# Shaping a nanobody for a Bet v 1 domain protein

This site on a Bet v 1 domain-containing protein from Pentapetalae poses a mixed chemical problem. A strand presents backbone hydrogen-bonding groups, greasy side chains and acidic ones, while a neighbouring helix adds aromatic and aliphatic surface. A binder has to reconcile them within a small area.

Target sequence: MALRVETEVELKSPPEKIYNLFKKEAYLIPAASPTNLQTVEVHEGDWETHGSVKLWKYTLEGNAETFKERIELDDENLKVTLVGLDGDVFKFYKSYKIIIHYVPKGEGTLAKVALEYEKLSEHVPDPIYKYLALVVTLTKDKDAHLAKA

Starting nanobody: QVQLQESGGGLVQAGDSLRLSCAASGRTDGLENMGWFRQAPGKEREFVAGIQLSLGFTHYADFVKGRFTISRDNVKNTVYLQMNSLKPEDTAVYYCAATDSDDGSPYSTDYDYWGQGTQVTVSS

All structures here are predicted, and each mutation's effect is deduced from a computed assessment of the interface, not from experiment. Numbering runs sequentially along each chain, without an antibody scheme. Mutations are always in the binder, and each variant is built on and compared with the running best.

## CDR2 between strand and helix

What follows from F to W at position 57 in CDR2, with D to V at position 103 in CDR3? The modelled interface deteriorates sharply. Binder F57 lies against target T7, Y129, L132 and A133, whereas D103 only grazes the target. The variant has no reliable pose; tryptophan may be too large, but the mutations cannot be separated.

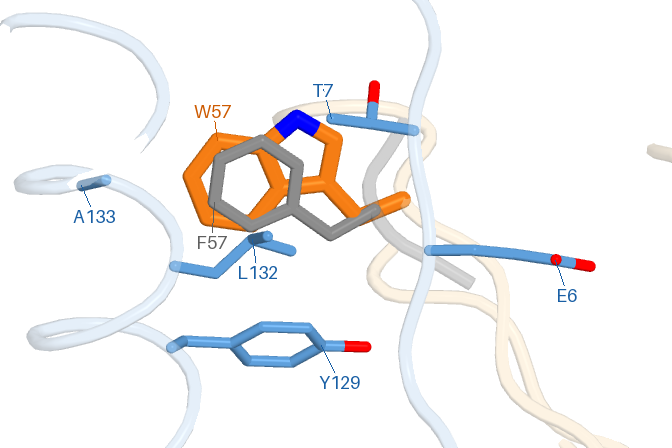
F to W at position 57 near target T7, Y129 and L132, with the old side chain gray, the new one orange and target residues blue. Here and below, any dashes link polar atoms that lie close in one sampled model; the discussion ignores those that don't recur across predictions.

How does H to W at position 59 in CDR2 fare alongside D to I at position 102 in CDR3? It comes out far behind in the prediction. Binder H59 rests on target V5 and hydrogen-bonds to Y117, while D102 is peripheral. No dependable placement emerges, possibly because the larger ring crowds the strand.

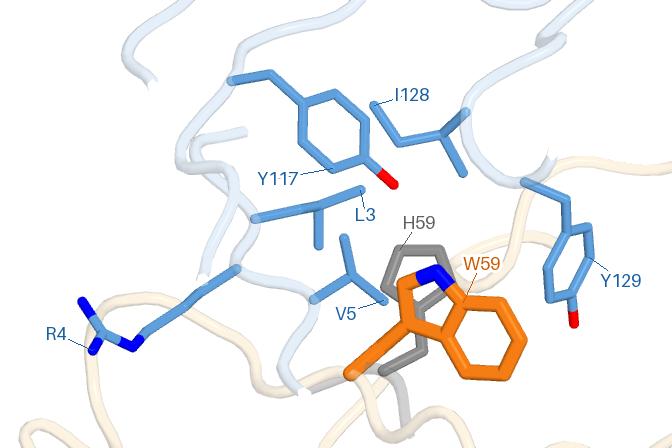
H to W at position 59, with target V5, Y117 and Y129.

What about G to Y at position 50 and T to V at position 58, both in CDR2? The modelled interface deteriorates greatly, leaving the pose uncertain. Valine lacks the hydroxyl that binder T58 offers to the backbone of target E6, and tyrosine adds bulk where G50 skims target Y129. Either could matter.

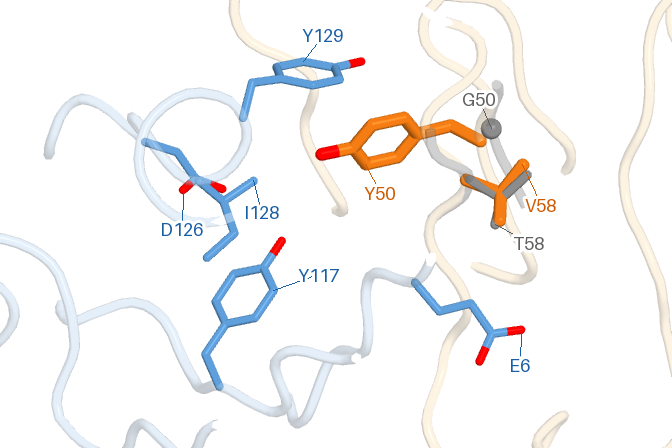
T to V at position 58 and G to Y at position 50, with target E6 and Y129.

Where does T to H at position 58 lead, together with Y to F at position 107 in CDR3? This variant comes out far ahead in the prediction and becomes the running best. Binder H58 keeps the backbone pairing with target E6, packs against it and hydrogen-bonds to E8, plausibly suiting this acidic patch. Binder residue 107 leaves target K119 and E122 for L3. The pose also shifts, costing backbone bonds to target A2 and R4, so credit is hard to assign.

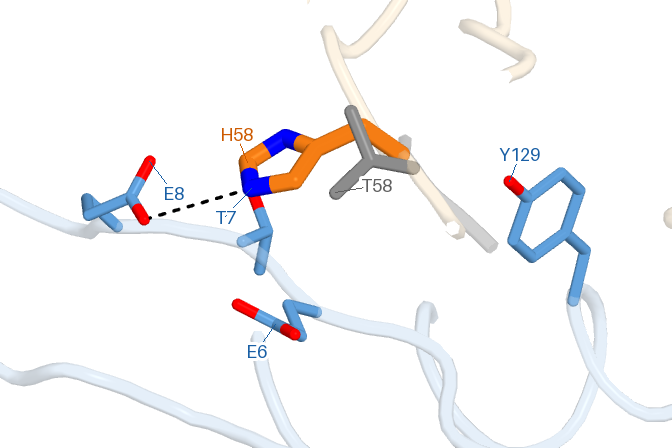
T to H at position 58, with target E6 and E8.

What happens with G to S at position 56 in CDR2 and F to T at position 57? The modelled interface deteriorates steeply, with no trustworthy pose. Binder G56 only brushes the strand, but F57 now reaches target V136 too. Threonine probably cannot cover so much nonpolar surface.

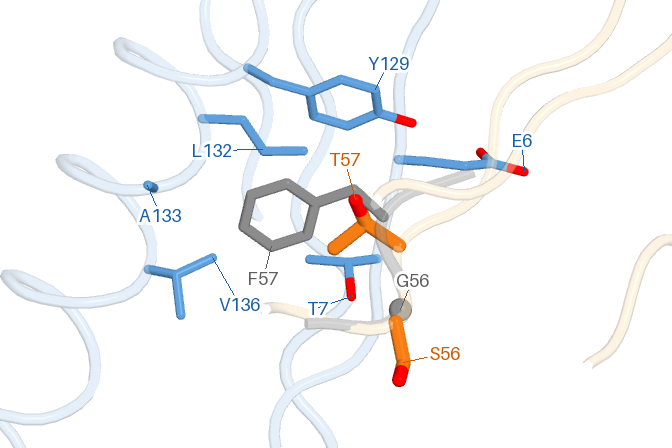
F to T at position 57 and G to S at position 56, with target T7, Y129 and V136.

How do F to I at position 57 and H to Y at position 59 compare? They land far behind in the prediction, without a settled pose. Isoleucine is greasy but lacks the flat ring of binder F57. Tyrosine enlarges binder H59, which here touches target V5 and hydrogen-bonds to Y129. Both fits may suffer.

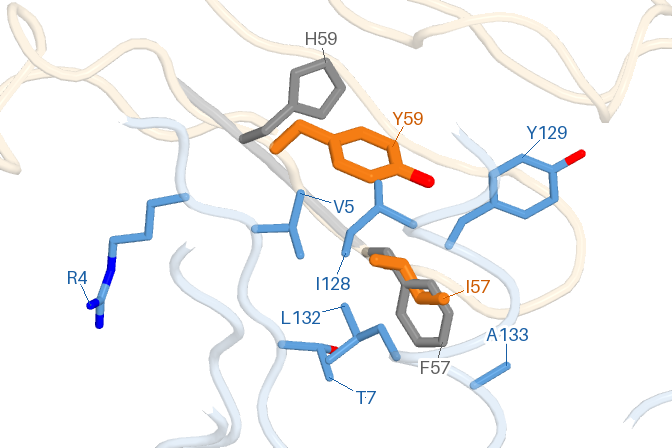
F to I at position 57 and H to Y at position 59, with target V5, Y129 and L132.

## CDR2 and the neighbouring CDR3

What comes of F to N at position 57 with S to E at position 105 in CDR3? The modelled interface deteriorates heavily, and placement is unreliable. A polar amide seems ill matched to target L132 and A133. Binder S105 skims target K119 and D126, so the added charge could also contribute.

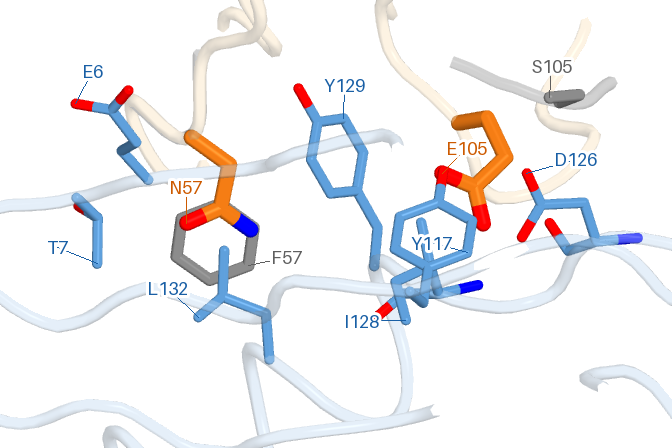
F to N at position 57 and S to E at position 105, laid onto the earlier design's pose, with target D126, Y129 and L132.

And F to I at position 57 with S to H at position 105? The pair comes out far behind in the prediction, with no credible pose. Isoleucine has now fared badly with different partners, which suggests that hydrophobicity alone cannot replace the binder's ring against the target helix.

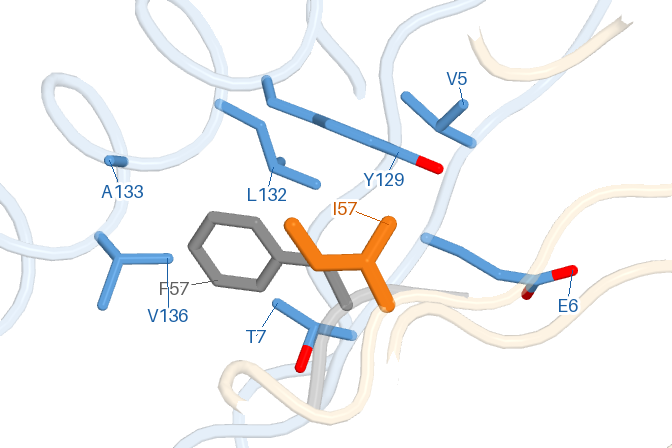
F to I at position 57, with target Y129, L132, A133 and V136.

What is the effect of H to R at position 58 and P to T at position 106 in CDR3? The modelled interface improves, giving a new running best. Binder R58 forms salt bridges with target E6 and E8, while residue 106 trades target V5, I128 and Y129 for L3. As the pose shifts, binder Y60 regains its backbone bond to target R4, and H59 its bond to Y117. Either charge pairing or this repositioning could explain the gain.

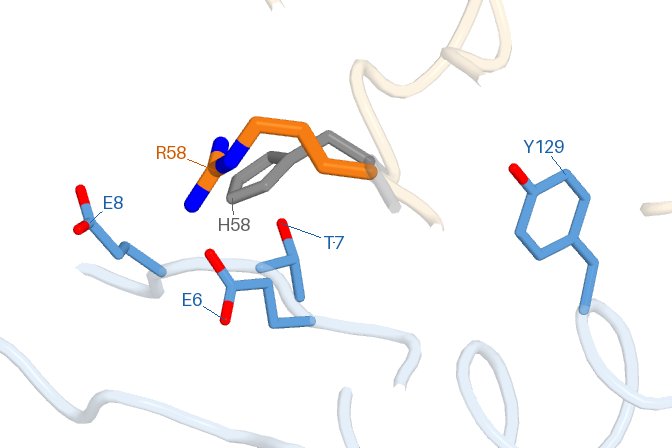
H to R at position 58, with target E6 and E8.

How does the design respond to H to F at position 59 and T to I at position 106? It drops far behind in the prediction. Binder F59 keeps target V5 and Y129 and adds I128, but loses L3 and the Y117 hydrogen bond. Binder I106 also leaves target L3. The nonpolar replacements appear to fit less well, although neither is tested alone.

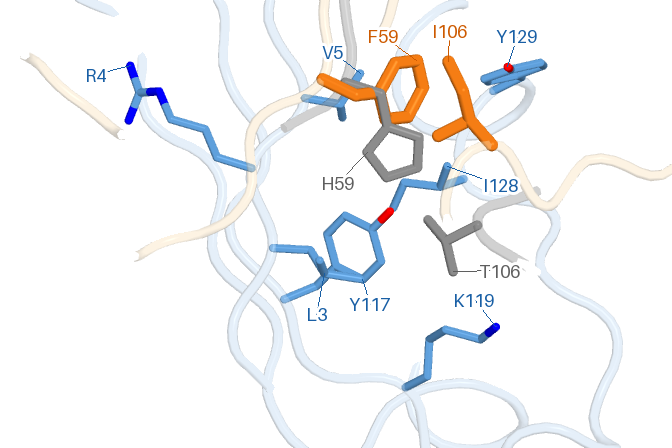
H to F at position 59 and T to I at position 106, with target L3, V5 and Y117.

## Around the target's first strand

What do N to I at position 33 in CDR1 and R to Y at position 58 bring? The modelled interface deteriorates. Binder I33 gains packing on target Y129. Binder Y58 retains its backbone bond and packing with target E6 but forms no salt bridges. That loss need not be the cause, since contacts change elsewhere too.

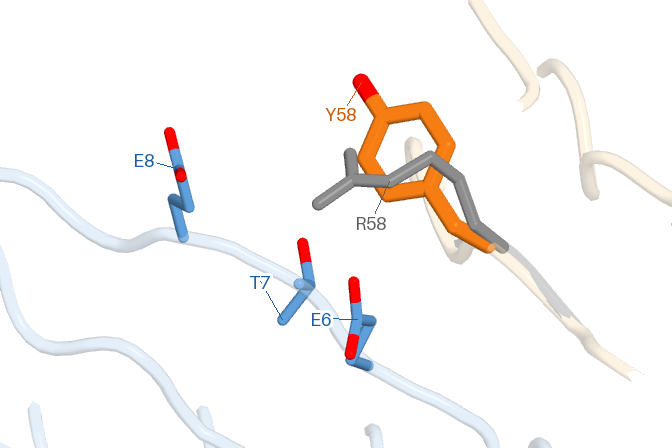
R to Y at position 58, with target E6 and E8.

What results from combining L to I at position 31 in CDR1, H to L at position 59, D to S at position 102 and F to T at position 107? The variant comes out ahead in the prediction and takes over as the running best. Binder L59 packs on target V5 and Y117, suggesting that a compact hydrophobe can stand in for histidine's hydrogen bond. Binder T107 gives up packing on target H123, I31 and S102 contribute little contact, and T106 gains target M1. No mutation can be singled out.

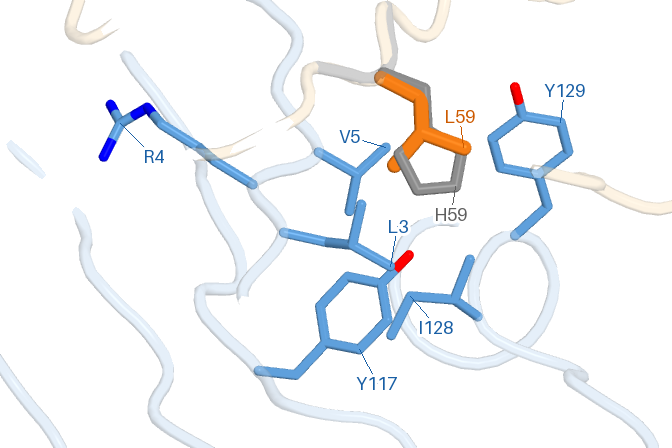
H to L at position 59, with target V5 and Y117.

How do T to L at position 106 and T to I at position 107 perform? The modelled interface deteriorates substantially. Binder T106 packs on target M1 and L3 and hydrogen-bonds to K119; leucine loses all of this and merely grazes Y129. Binder I107 makes no lasting contact. A small polar side chain may suit position 106 better.

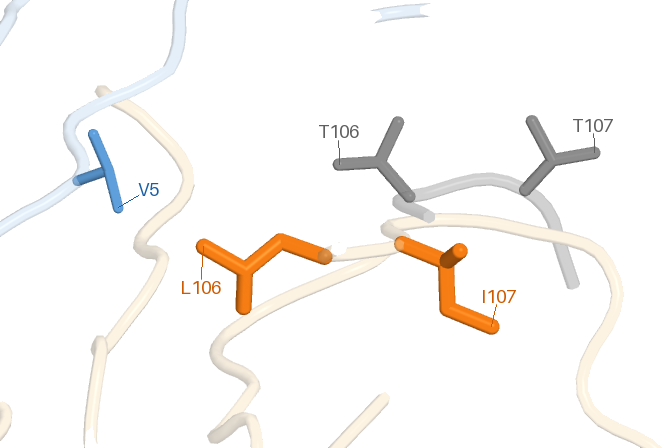
T to L at position 106 and T to I at position 107, with the old binder laid onto the new pose and target V5 drawn.

What about G to Q at position 50 with L to I at position 59? They come out about level in the prediction, and the running best stands. Binder Q50 hydrogen-bonds to target Y129, while I59 keeps V5 and exchanges Y117 for L3 and Y129. The gains and losses may offset each other.

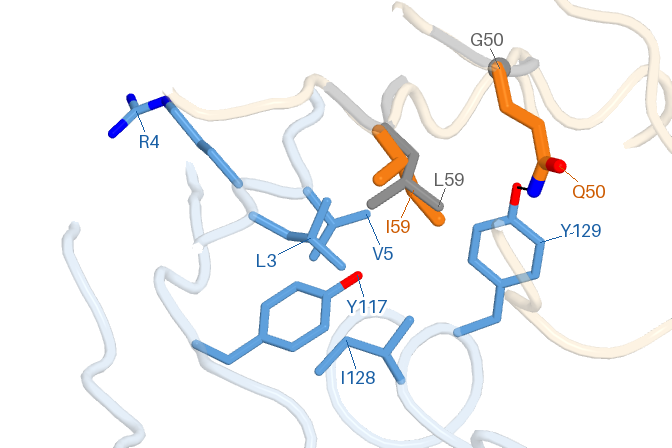
L to I at position 59 and G to Q at position 50, with target V5, Y117 and Y129.

Where do F to Y at position 57 and R to K at position 58 leave the design? The modelled interface holds roughly steady, and neither mutation is kept. Binder Y57 preserves the ring's packing except on target V136. Binder K58 keeps only the backbone bond to target E6, hinting that the salt bridge is dispensable.

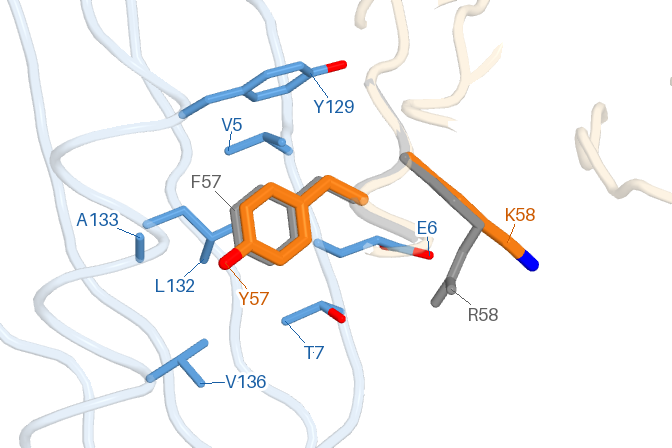
F to Y at position 57 and R to K at position 58, with target E6, Y129 and V136.

What follows G to D at position 56 and R to L at position 58? The prediction is essentially unchanged, so the running best stays. Binder D56 adds a backbone hydrogen bond to target T7. Binder L58 loses the salt bridge but still pairs with the backbone of target E6, so positive charge appears optional here.

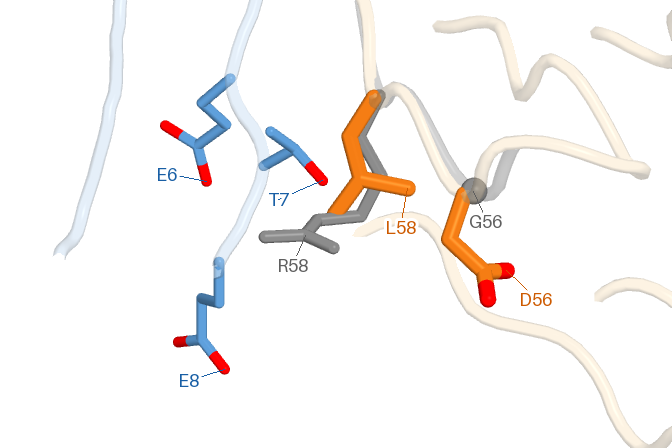
R to L at position 58 and G to D at position 56, with target E6, T7 and E8.

What happens with F to A at position 57, R to E at position 58, L to Q at position 59 and D to N at position 103? The variant comes out far behind in the prediction. Binder A57 retains only target Y129, and E58 puts negative charge beside target E6. Binder Q59 hydrogen-bonds to target R4 and Y117, and N103 meets D126, but the shifted pose loses the backbone bonds of binder Y60 and D62. Lost packing and repulsion probably outweigh the additions.

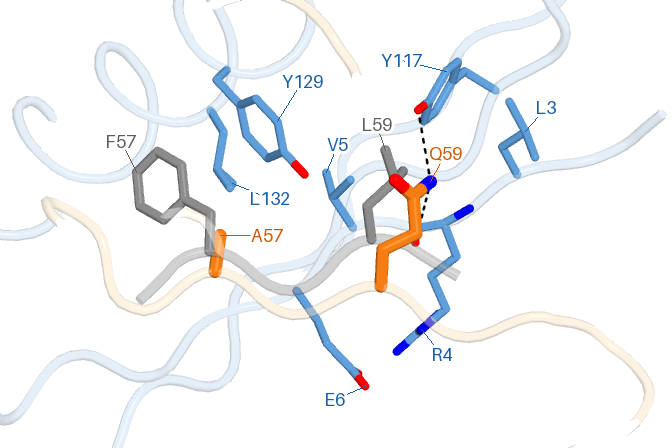
F to A at position 57 and L to Q at position 59, with target V5, Y117 and Y129.

## What the target asks of a binder

The best design overall carries I31, R58, L59, S102, T106 and T107. Its predicted interface is confident and comes out far ahead of the start.

Its sequence: QVQLQESGGGLVQAGDSLRLSCAASGRTDGIENMGWFRQAPGKEREFVAGIQLSLGFRLYADFVKGRFTISRDNVKNTVYLQMNSLKPEDTAVYYCAATDSSDGSTTSTDYDYWGQGTQVTVSS

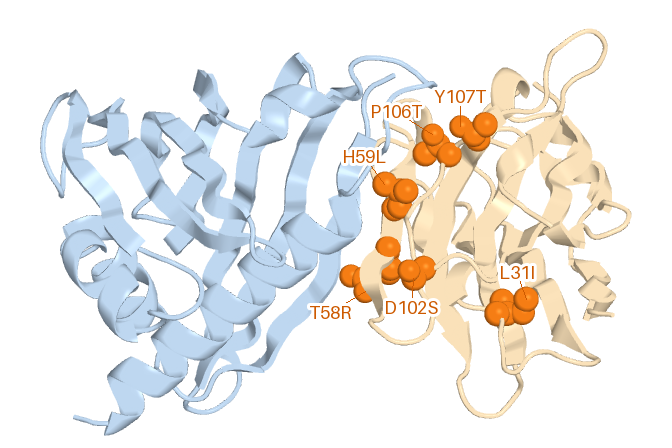
The final complex, with the target pale blue, the binder pale orange and side chains that differ from the start as orange spheres.

The predictions favor F, or possibly Y, at binder position 57, spanning target T7 and the helix at Y129, L132 and A133, with binder Q52 also against Y129. They favor backbone pairing from binder R58, Y60 and D62 to target E6, R4 and A2. Position 58 suits R, though K and L are tolerated. Position 59 suits L or I against target V5, and position 106 suits T, reaching target M1, L3 and K119.

Because every variant combines mutations, the warnings are inferences. The predictions argue against W or non-aromatic residues at binder position 57, negative charge at 58, rings larger than histidine at 59, and L or I at 106.